Q: The target is carcinoembryonic antigen-related cell adhesion molecule 1-like, from Peromyscus.
Target sequence: MMSVFLTCLSNDTGISIHWLFNGQSVELTERMELSQNNRTLLIYSARSSHSGDYQCEVSNEVSSKRSDPIQLDIIEPVTKPSIQFTNSTVKGLTSVILKCLSNDTGVKIHWLFKGQSLRITNSMRLSQNNSTLEIVPARSLNSGDYQCEVSNEVSSKRSDPIQLDVIGE
Starting binder: MIELYPFDEDVEVKGGILLDNKKQVPYEIYLSRDGDEIEASYEFYPKDPDDKFTDEEIKRIEDKLEELVEIAIERYKKQ

This is the structural model for those sequences.
Amino acid sequence: MMSVFLTCLSNDTGISIHWLFNGQSVELTERMELSQNNRTLLIYSARSSHSGDYQCEVSNEVSSKRSDPIQLDIIEPVTKPSIQFTNSTVKGLTSVILKCLSNDTGVKIHWLFKGQSLRITNSMRLSQNNSTLEIVPARSLNSGDYQCEVSNEVSSKRSDPIQLDVIGE
Amino acid sequence: MIELYPFDEDVEVKGGILLDNKKQVPYEIYLSRDGDEIEASYEFYPKDPDDKFTDEEIKRIEDKLEELVEIAIERYKKQ
């Protein structure tokens, strides 16, 4: 687990150090400490929730000055997604909805059919973020194993496959 | 921007020094065990590749990093 140390280094004497997170006073959590007269903000086992803009504000009795922000971007590996499956039949037409469920935010989603990237057909619709695949009508040629894959800049994970069986034509 | 990723067995610190509220100095601290000893090293760079560090700035950065390495070693020993 990686830690992040941010240090405000100044030769000035008689100053106070104040840390800001996204423009507001930093709120110390169980993973965070101030050290060395508040000059160093220590973030142990940094998480994506610690991502944001950090500034150091240096002040004395008469004035204060803020640093330019340091942007901290903590990217955690994605977790394994799952697929929620539903179907329905209306007027003899079968529709299938697959939802890719992920506990991660900001992931890219794509669908696999029989281990390869899904080719989108006229009967298929994807939601805006690809989390929902709808097949209307579903036909026997759509039968097979479906997976969703979630990814971010550093990792990817596939769901367990779900077998779709469409009987008939 | 300081980006963090999952890592292997080595304990590592990433960070940044705000040098006189002007220059940003990203750095990394590497720790490993060699028997009963903990080996430490560090690297730092200007965030802006066109920035140059003066000899005085380098000394101030290195002195601070030596202090931060000691903090990192103390945490590493408790793991």
């Amino acid at each position: 687990m990686m830690s992040v140390f941010l240090t405000c280094l100044s030769n000035d004497t008689g100053i106070s150090i104040h840390w800001l997170f996204n423009g507001q006073s930093v709120e110390l959590t169980e993973r965070m400490e101030l050290s060395q007269n508040n000059r160093t903000l220590l973030i142990y086992s940094a998480r994506s929730s610690h991502s944001g803009d950090y500034q150091c504000e240096v002040s004395n009795e008469v004035s204060s000055k803020r640093s330019d922000p340091i942007q901290l971007d903590i990217i955690e590996p994605v977790t394994k997604p799952s697929i929620q499956f539903t179907n329905s039949t209306v007027k003899g037409l079968t529709s299938v909805i697959l939802k890719c469920l992920s506990n991660d935010t900001g992931v890219k989603i794509h669908w696999l059919f029989k281990g390869q990237s899904l080719r989108i057909t006229n009967s298929m619709r994807l939601s805006q973020n690809n989390s929902t695949l709808e097949i209307v009508p579903a036909r026997s040629l759509n039968s097979g194993d479906y997976q969703c894959e979630v990814s971010n800049e550093v990792s990817s994970k596939r769901s367990d496959p779900i077998q779709l069986d469409v009987i008939g034509e | 921007m300081i980006e963090l990723y999952p890592f292997d067995e080595d304990v590592e610190v990433k960070g940044g020094i705000l040098l006189d509220n002007k220059k940003q100095v990203p750095y990394e601290i590497y720790l490993s065990r060699d028997g009963d000893e903990i080996e430490a090293s560090y690297e730092f760079y200007p965030k802006d590749p066109d920035d140059k560090f003066t000899d005085e700035e380098i000394k101030r950065i290195e002195d601070k990093l030596e202090e931060l390495v000691e903090i990192a070693i103390e945490r590493y020993k408790k793991q």
Every structure and every verdict on binding here is computed, with no experiment behind it. Trial 1 is a swap in the binder's strand 3, glutamine 24 to methionine. The glutamine's side chain hydrogen-bonds to the backbone of the target's Pro69 and rests against the target's Ile70. How would the swap change the interaction with the target?

A: It is predicted to weaken it. Met24 still touches Ile70, but the hydrogen bond to Pro69 is gone. Nearby, the binder's Phe7 takes over from Pro6 in touching the target's Pro77. The likely reason is polarity: methionine's side chain cannot replace the amide's hydrogen bond. Glutamine stays.

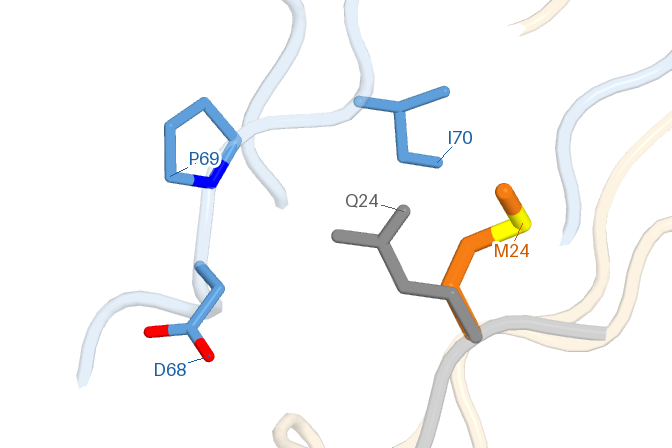
Glutamine 24 to methionine, with the old side chain in gray, the new one in orange and the target's Asp68, Pro69 and Ile70 in blue. Throughout, dashed lines are the polar contacts of just the one model drawn; the description keeps to bonds found in a majority of the models.

Q: Trial 2 joins two swaps: phenylalanine 7 to asparagine, in a loop, and lysine 14 to proline, in strand 2. Phe7 touches the target's Met2. Lys14 touches Met2 as well, and its backbone hydrogen-bonds with the target's Ser3 and Phe5. Briefly: the pair of swaps and binding?

A: Impairs it, by prediction. Asn7 has only a marginal contact with the target's Met1. Pro14 keeps Met2 and the backbone bond with Phe5 but loses the one with Ser3, and the binder's Glu12 loses its own backbone bond with Ser3. Proline is a poor fit for a strand held by backbone hydrogen bonds, which may be part of the cause, but the two swaps can't be separated. Neither is kept.

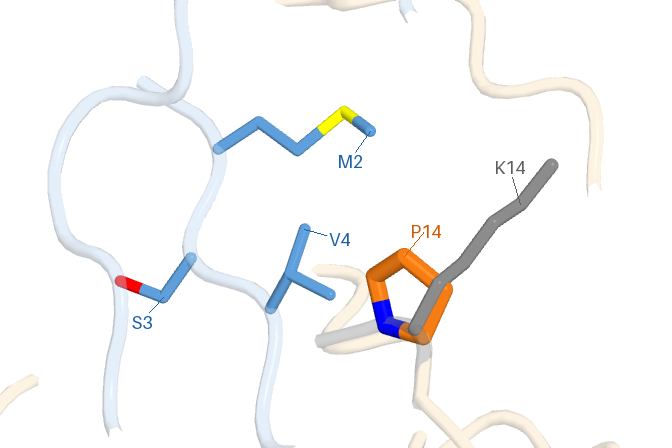
Lysine 14 to proline, shown with the target's Met2, Ser3 and Val4.

Q: Trial 3 returns to position 24, glutamine to valine. The same contacts are at stake: the side-chain hydrogen bond to Pro69's backbone and the touch on Ile70. Determine whether binding rises after the swap.

A: No, it is predicted to fall. Val24 still meets Ile70, and the binder's Tyr5 gains a contact with the target's Ile75, but the bond to Pro69 is lost again. As with methionine, a greasy side chain probably can't make up for the missing polar group. The working design is still the starting one.

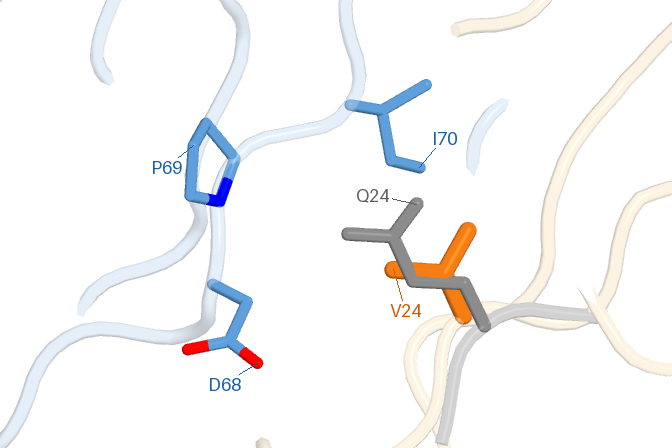
Glutamine 24 to valine, shown with the target's Asp68, Pro69 and Ile70.

Q: Trial 4 is tyrosine 27 to valine, in strand 3. The tyrosine's side chain hydrogen-bonds to the backbone of the target's Phe5. How would the swap change the interaction with the target?

A: It is predicted to weaken it greatly. Val27 touches Phe5, and the binder's Ile17, Ile29 and Leu68 pick up contacts with Thr7, Phe5 and Thr40. Against that, Glu12 loses its backbone bond with Ser3, Lys14 loses Met2 and Ile71 loses Phe5. The likely reason is size: valine is much smaller than tyrosine and has no aromatic ring. Tyrosine stays.

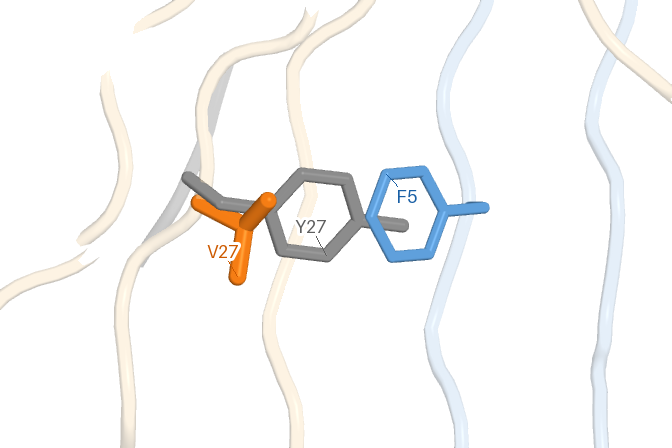
Tyrosine 27 to valine, shown with the target's Phe5.

Q: Trial 5 moves to the binder's helix, lysine 64 to leucine. The lysine lies against the target's Thr7 and Leu9. Briefly: the swap and binding?

A: Improves it, by prediction. Leu64 keeps Thr7 but not Leu9. Elsewhere in the binder, Glu67 forms a salt bridge with the target's Arg39, and Asp20's side chain hydrogen-bonds to the backbone of Asn11. A plausible reason is charge: the swap takes a positive group away from the neighborhood of Arg39, which is also positive. Leu64 is carried forward into the working design.

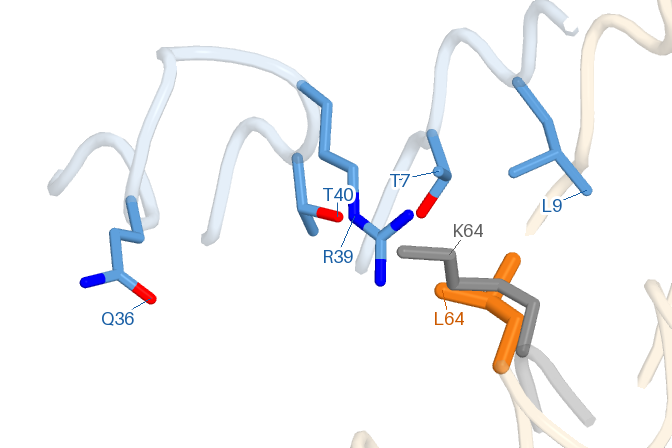
Lysine 64 to leucine, shown with the target's Thr7, Leu9, Gln36, Arg39 and Thr40.

Q: Trial 6 tests the same position again, leucine 64 to glutamate. Leu64 touches Thr7. Determine whether binding rises after this swap.

A: No, it is predicted to stay flat. Glu64 touches Thr7 and Leu9 and forms a salt bridge with Arg39, while the binder's Leu68 reaches Thr40. Since Glu67 already pairs with Arg39, a second acid may add little. Leu64 stays.

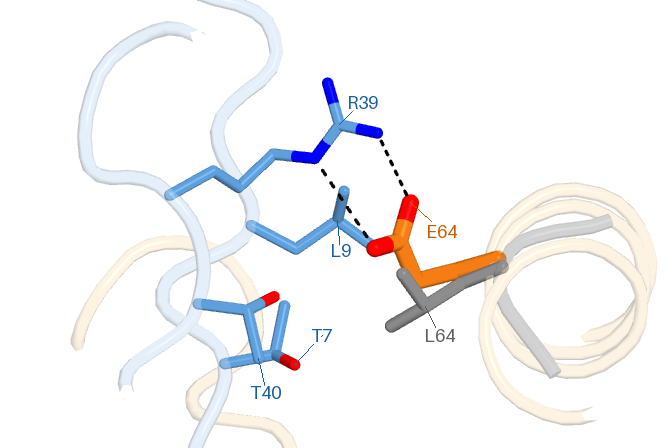
Leucine 64 to glutamate, shown with the target's Thr7, Leu9, Arg39 and Thr40.

Q: Trial 7 pairs isoleucine 2 to alanine, in strand 1, with lysine 14 to arginine. Ile2 touches the target's Ile70 and Leu72, and its backbone hydrogen-bonds with Gln71 and Asp73. Lys14 has its contact with Met2 and its backbone bonds with Ser3 and Phe5. How would the two swaps change the interaction with the target?

A: They likely wouldn't change it, according to the prediction. Arg14 keeps all of the lysine's contacts, as a side chain of like charge might. Ala2 keeps no steady contact at all, and the binder's Met1 and Leu4 lose some of theirs, while Asn21 gains a hydrogen bond to Lys65's backbone. Losses that size would suggest a drop, so the contacts don't explain the result. Neither swap is kept.

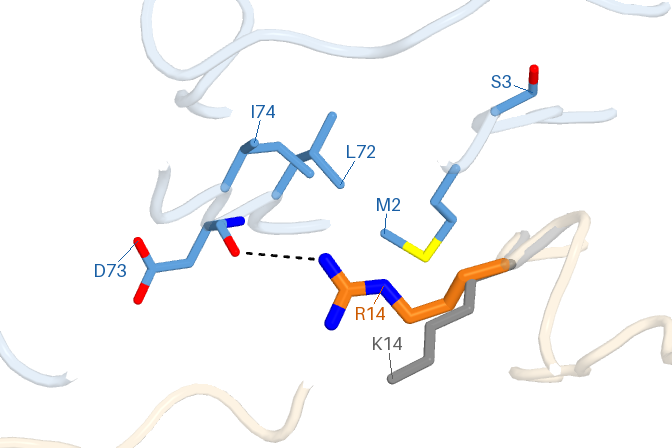
Lysine 14 to arginine, shown with the target's Met2, Ser3, Leu72, Asp73 and Ile74.

Q: Trial 8 is glutamate 3 to arginine, in strand 1. The glutamate sits close to the target's Asp73, negative beside negative. Briefly: the swap and binding?

A: No effect is predicted. Arg3 forms salt bridges with Asp73 and Glu153, Leu64 gains Leu9, and Pro6 trades Pro77 for Ile74. The charges now match, yet the forecast doesn't move; perhaps freeing these groups from water costs about what the pairing earns. Glutamate stays.

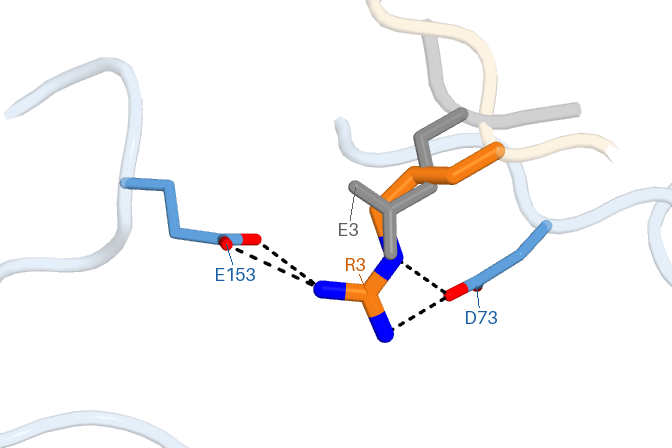
Glutamate 3 to arginine, shown with the target's Asp73 and Glu153.

Q: Trial 9 is lysine 23 to asparagine, in strand 3. The lysine has no steady contact with the target. Determine whether binding rises after the swap.

A: No, it is predicted to fall. Asn23 has no steady contact either, and the binder's Arg60 even gains a touch on Leu9. Nothing in the contacts accounts for the drop. Lysine stays.

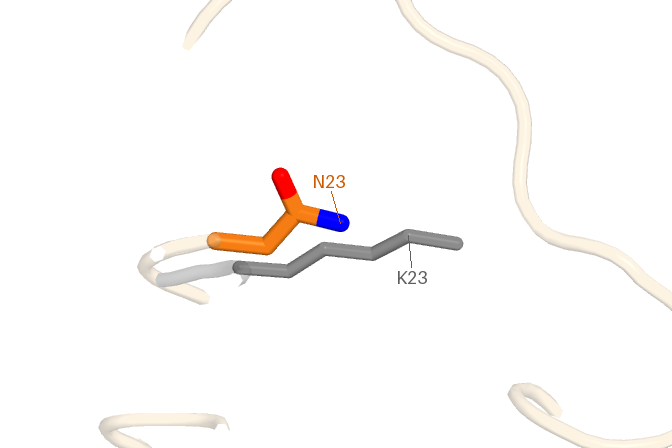
Lysine 23 to asparagine, where no target residue is close enough to be drawn.

Q: Trial 10 is tyrosine 27 to phenylalanine, which removes only the hydroxyl that reaches Phe5's backbone. How would the swap change the interaction with the target?

A: It likely wouldn't change it, the prediction says. Phe27 touches the target's Phe5 in place of the hydrogen bond, and Ile17 and Leu68 gain Thr7 and Thr40. Set beside the valine of trial 4, this suggests that the large aromatic ring matters more here than the hydroxyl. The working design keeps its tyrosine.

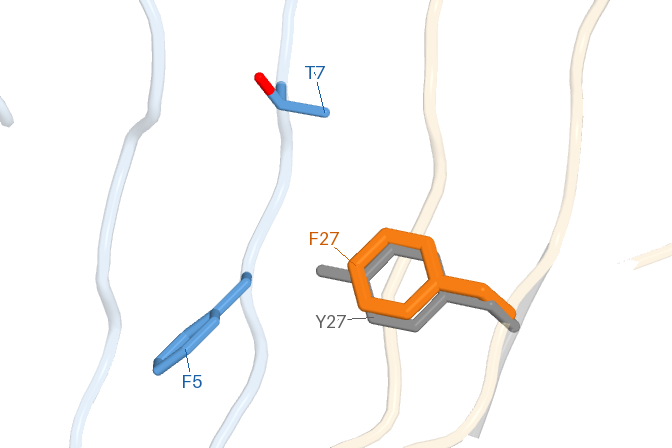
Tyrosine 27 to phenylalanine, shown with the target's Phe5 and Thr7.

Q: Trial 11 combines proline 6 to glutamine, in a loop, with glutamate 67 to leucine, in the helix. Pro6 touches the target's Pro77, and Glu67 holds the salt bridge with Arg39. Briefly: the two swaps and binding?

A: Impairs it, by prediction. Gln6 still touches Pro77, but Leu67 has no more than a faint contact with Gln36, and the binder's Val11 loses Met2. Losing the charge pair with Arg39 is the likeliest cause, though the swaps came together and neither is tested alone. Both are dropped.

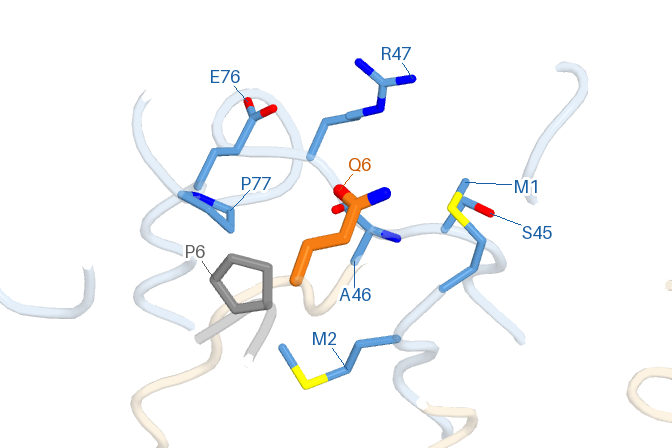
Proline 6 to glutamine, shown with the target's Met1, Met2, Ser45, Ala46, Arg47, Glu76 and Pro77.

Q: Trial 12 is glutamate 3 to aspartate, again beside the target's Asp73. Determine whether binding rises after the swap.

A: No, it is predicted to stay flat. Asp3 is just as negative and just as close to Asp73, and Asn21 gains a hydrogen bond to Lys65's backbone. With the charge unchanged, little else would be expected to shift. Glutamate stays.

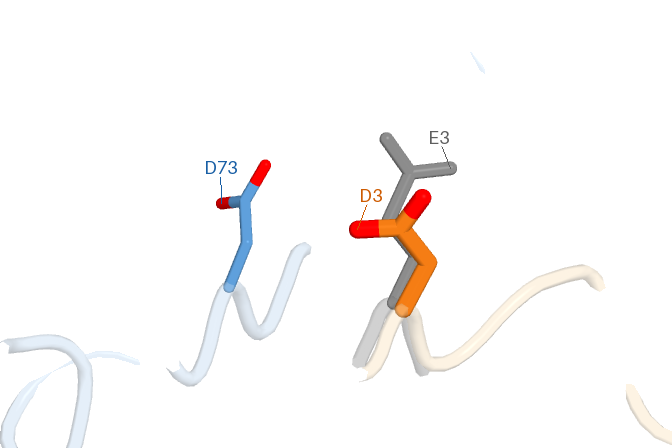
Glutamate 3 to aspartate, shown with the target's Asp73.

Q: Trial 13 is methionine 1 to alanine, at the start of the chain. The methionine touches the target's Gln71 and Asp73. How would the swap change the interaction with the target?

A: It likely wouldn't change it, as predicted. Ala1 keeps Gln71 and gives up Asp73, while Leu64 gains Leu9. The methionine's extra bulk seems to count for little here. It stays all the same.

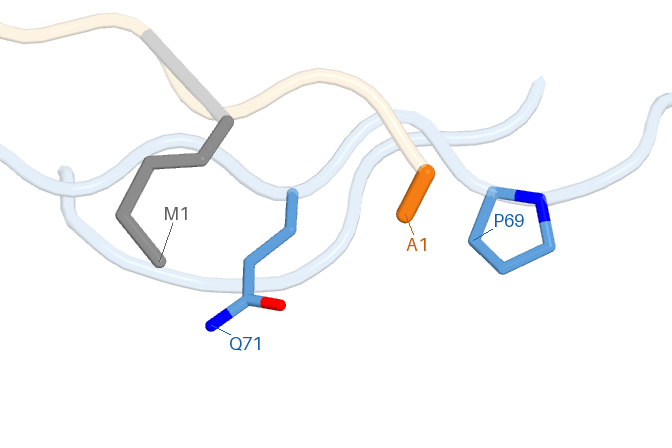
Methionine 1 to alanine, with the old binder laid onto the new pose, shown with the target's Pro69 and Gln71.

Q: Trial 14 is lysine 14 to phenylalanine, this time alone. The lysine has Met2 and the backbone bonds with Ser3 and Phe5. Briefly: the swap and binding?

A: No effect is predicted. Phe14 loses Met2 but keeps both backbone bonds, and the binder's Leu4 gains Leu72. The strand's pairing survives, which may be why the side chain matters so little. Lysine stays.

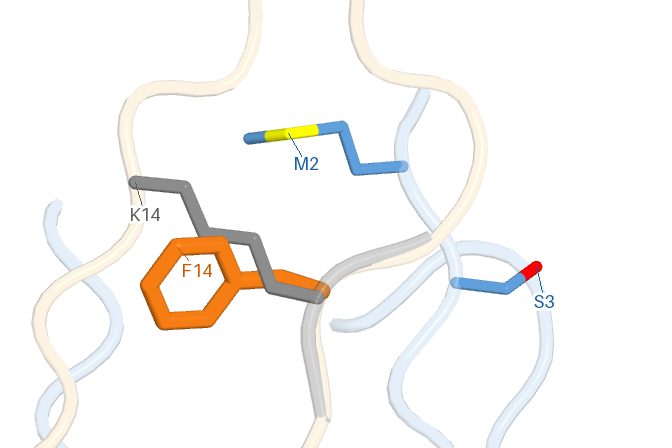
Lysine 14 to phenylalanine, shown with the target's Met2 and Ser3.

Q: Trial 15 joins lysine 14 to alanine with glycine 16 to valine, both in strand 2. Lys14 has the contacts just described. Gly16 has only backbone hydrogen bonds, with the target's Phe5 and Thr7. Determine whether binding rises after the two swaps.

A: Yes, it is predicted to rise. Ala14 keeps Met2 and both backbone bonds. Val16 keeps its own two and adds side-chain contacts with Leu6 and Ile70. Pro6 now bonds through its backbone with Met2 and touches it, and Glu3 touches Ile75; Ile2 loses Ile70, Pro6 loses Pro77 and Leu18 loses Cys56. Valine's new greasy surface is a plausible reason, but no trial separates the swaps. Ala14 and Val16 both join Leu64 in the working design.

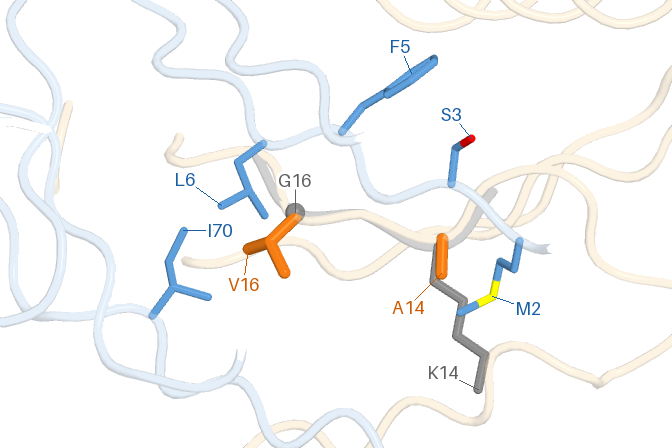
Lysine 14 to alanine and glycine 16 to valine, shown with the target's Met2, Ser3, Phe5, Leu6 and Ile70.

Q: Trial 16 pairs phenylalanine 7 to histidine with leucine 18 to methionine, in strand 2. Phe7 now touches Pro77. Leu18 touches Trp19, Ser67 and Ile70, and its backbone bonds with Thr7 and Leu9. How would the two swaps change the interaction with the target?

A: They likely wouldn't change it, by prediction. His7 touches Met1 and Pro77. Met18 keeps everything but Trp19, as a greasy side chain of similar size might. Leu4 loses Met2, and Asn21 loses its bond to Lys65's backbone. Neither swap is kept.

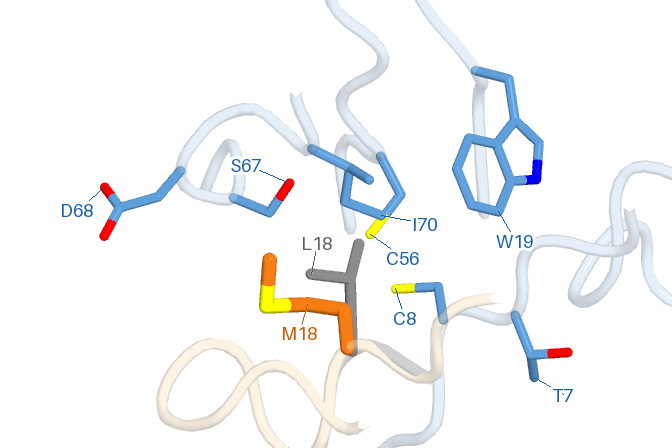
Leucine 18 to methionine, shown with the target's Thr7, Cys8, Trp19, Cys56, Ser67, Asp68 and Ile70.

Q: Trial 17 joins isoleucine 2 to methionine with glutamate 3 to arginine. Ile2 touches Leu72 and bonds through its backbone with Gln71 and Asp73. Glu3 touches Ile75 and sits near two like charges, Asp73 and Glu153. Briefly: the two swaps and binding?

A: No effect is predicted. Met2 of the binder keeps all of the isoleucine's contacts. Arg3 forms salt bridges with Asp73 and Glu153 but loses Ile75; Tyr5 gains Glu153 and Gln24 loses Ile70. As in trial 8, the new charge pairs may cost about as much as they give. Both are dropped.

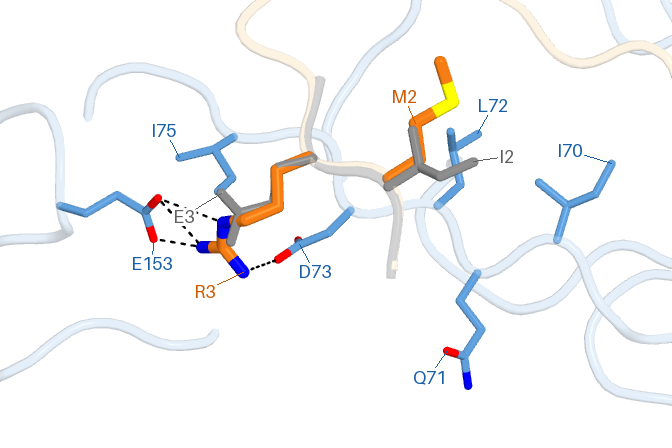
Isoleucine 2 to methionine and glutamate 3 to arginine, shown with the target's Ile70, Gln71, Leu72, Asp73, Ile75 and Glu153.

Q: Trial 18 joins leucine 4 to methionine, in strand 1, with alanine 14 to tyrosine. Leu4 touches Met2, Val4 and Ile74 and bonds through its backbone with Asp73 and Ile75. Ala14 touches Met2 and has the backbone bonds with Ser3 and Phe5. Determine whether binding rises after the two swaps.

A: No, it is predicted to stay flat. Met4 keeps the leucine's contacts and adds Leu72, and Tyr14 keeps all of the alanine's. Pro6 loses its backbone bond with Met2, Val11 loses Met2 and Asn21 loses Lys65. Gains and losses may roughly cancel. Neither swap is kept.

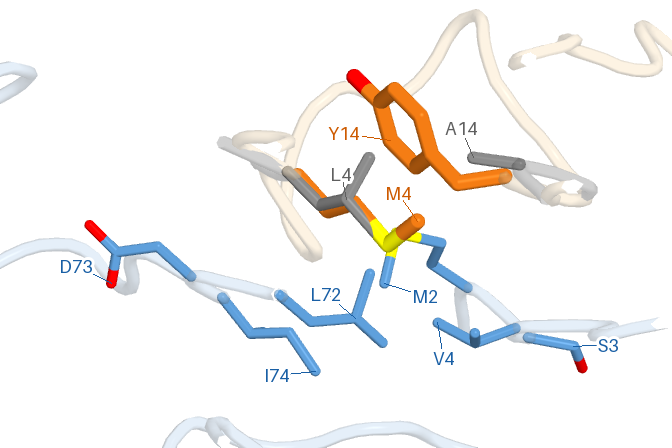
Leucine 4 to methionine and alanine 14 to tyrosine, shown with the target's Met2, Ser3, Val4, Leu72, Asp73 and Ile74.

Q: Which design is the best overall?

A: The one from trial 15, with leucine 64, alanine 14 and valine 16. It is predicted to bind far better than the start.
Final binder: MIELYPFDEDVEVAGVILLDNKKQVPYEIYLSRDGDEIEASYEFYPKDPDDKFTDEEIKRIEDLLEELVEIAIERYKKQ

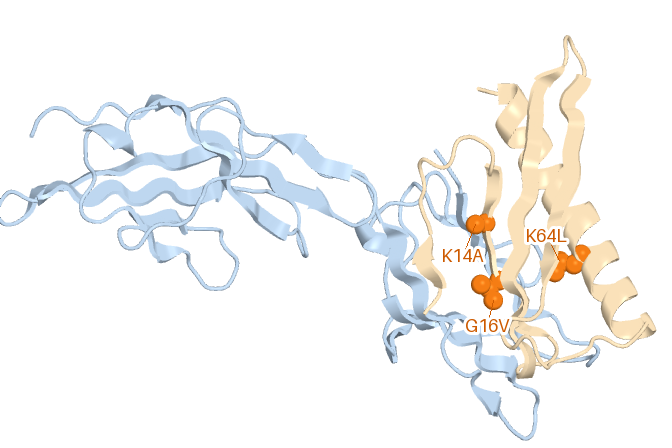
The whole modelled complex, target pale blue and binder pale orange, with the side chains that differ from the start as orange spheres.

Q: What does this target want from a binder?

A: The predictions favor two binder strands that pair with the target's exposed strand edges: strand 2 along Ser3 to Leu9, and strand 1 along Gln71 to Ile75. Proline at 14 is best avoided, though it was tried only alongside another swap.

Position 24 needs a polar side chain that can reach Pro69's backbone, as glutamine does; methionine and valine both fall short. Position 27 needs a large aromatic ring, and tyrosine and phenylalanine do about equally well. Near Arg39, avoid lysine at 64, where leucine and glutamate rank about level, and keep the acid at 67, with the caution that its loss was tested only in a pair. Valine at 16 looks useful against Leu6 and Ile70, but its share of the gain is not separated from that of alanine 14.

Other positions are forgiving. Position 3 takes glutamate, aspartate or arginine with little change, so matching charges there is no sure gain. Position 14 accepts several side chains as long as the backbone pairing holds, and methionine 1 can shrink to alanine. Lysine 23 is better left alone, for reasons the contacts don't show.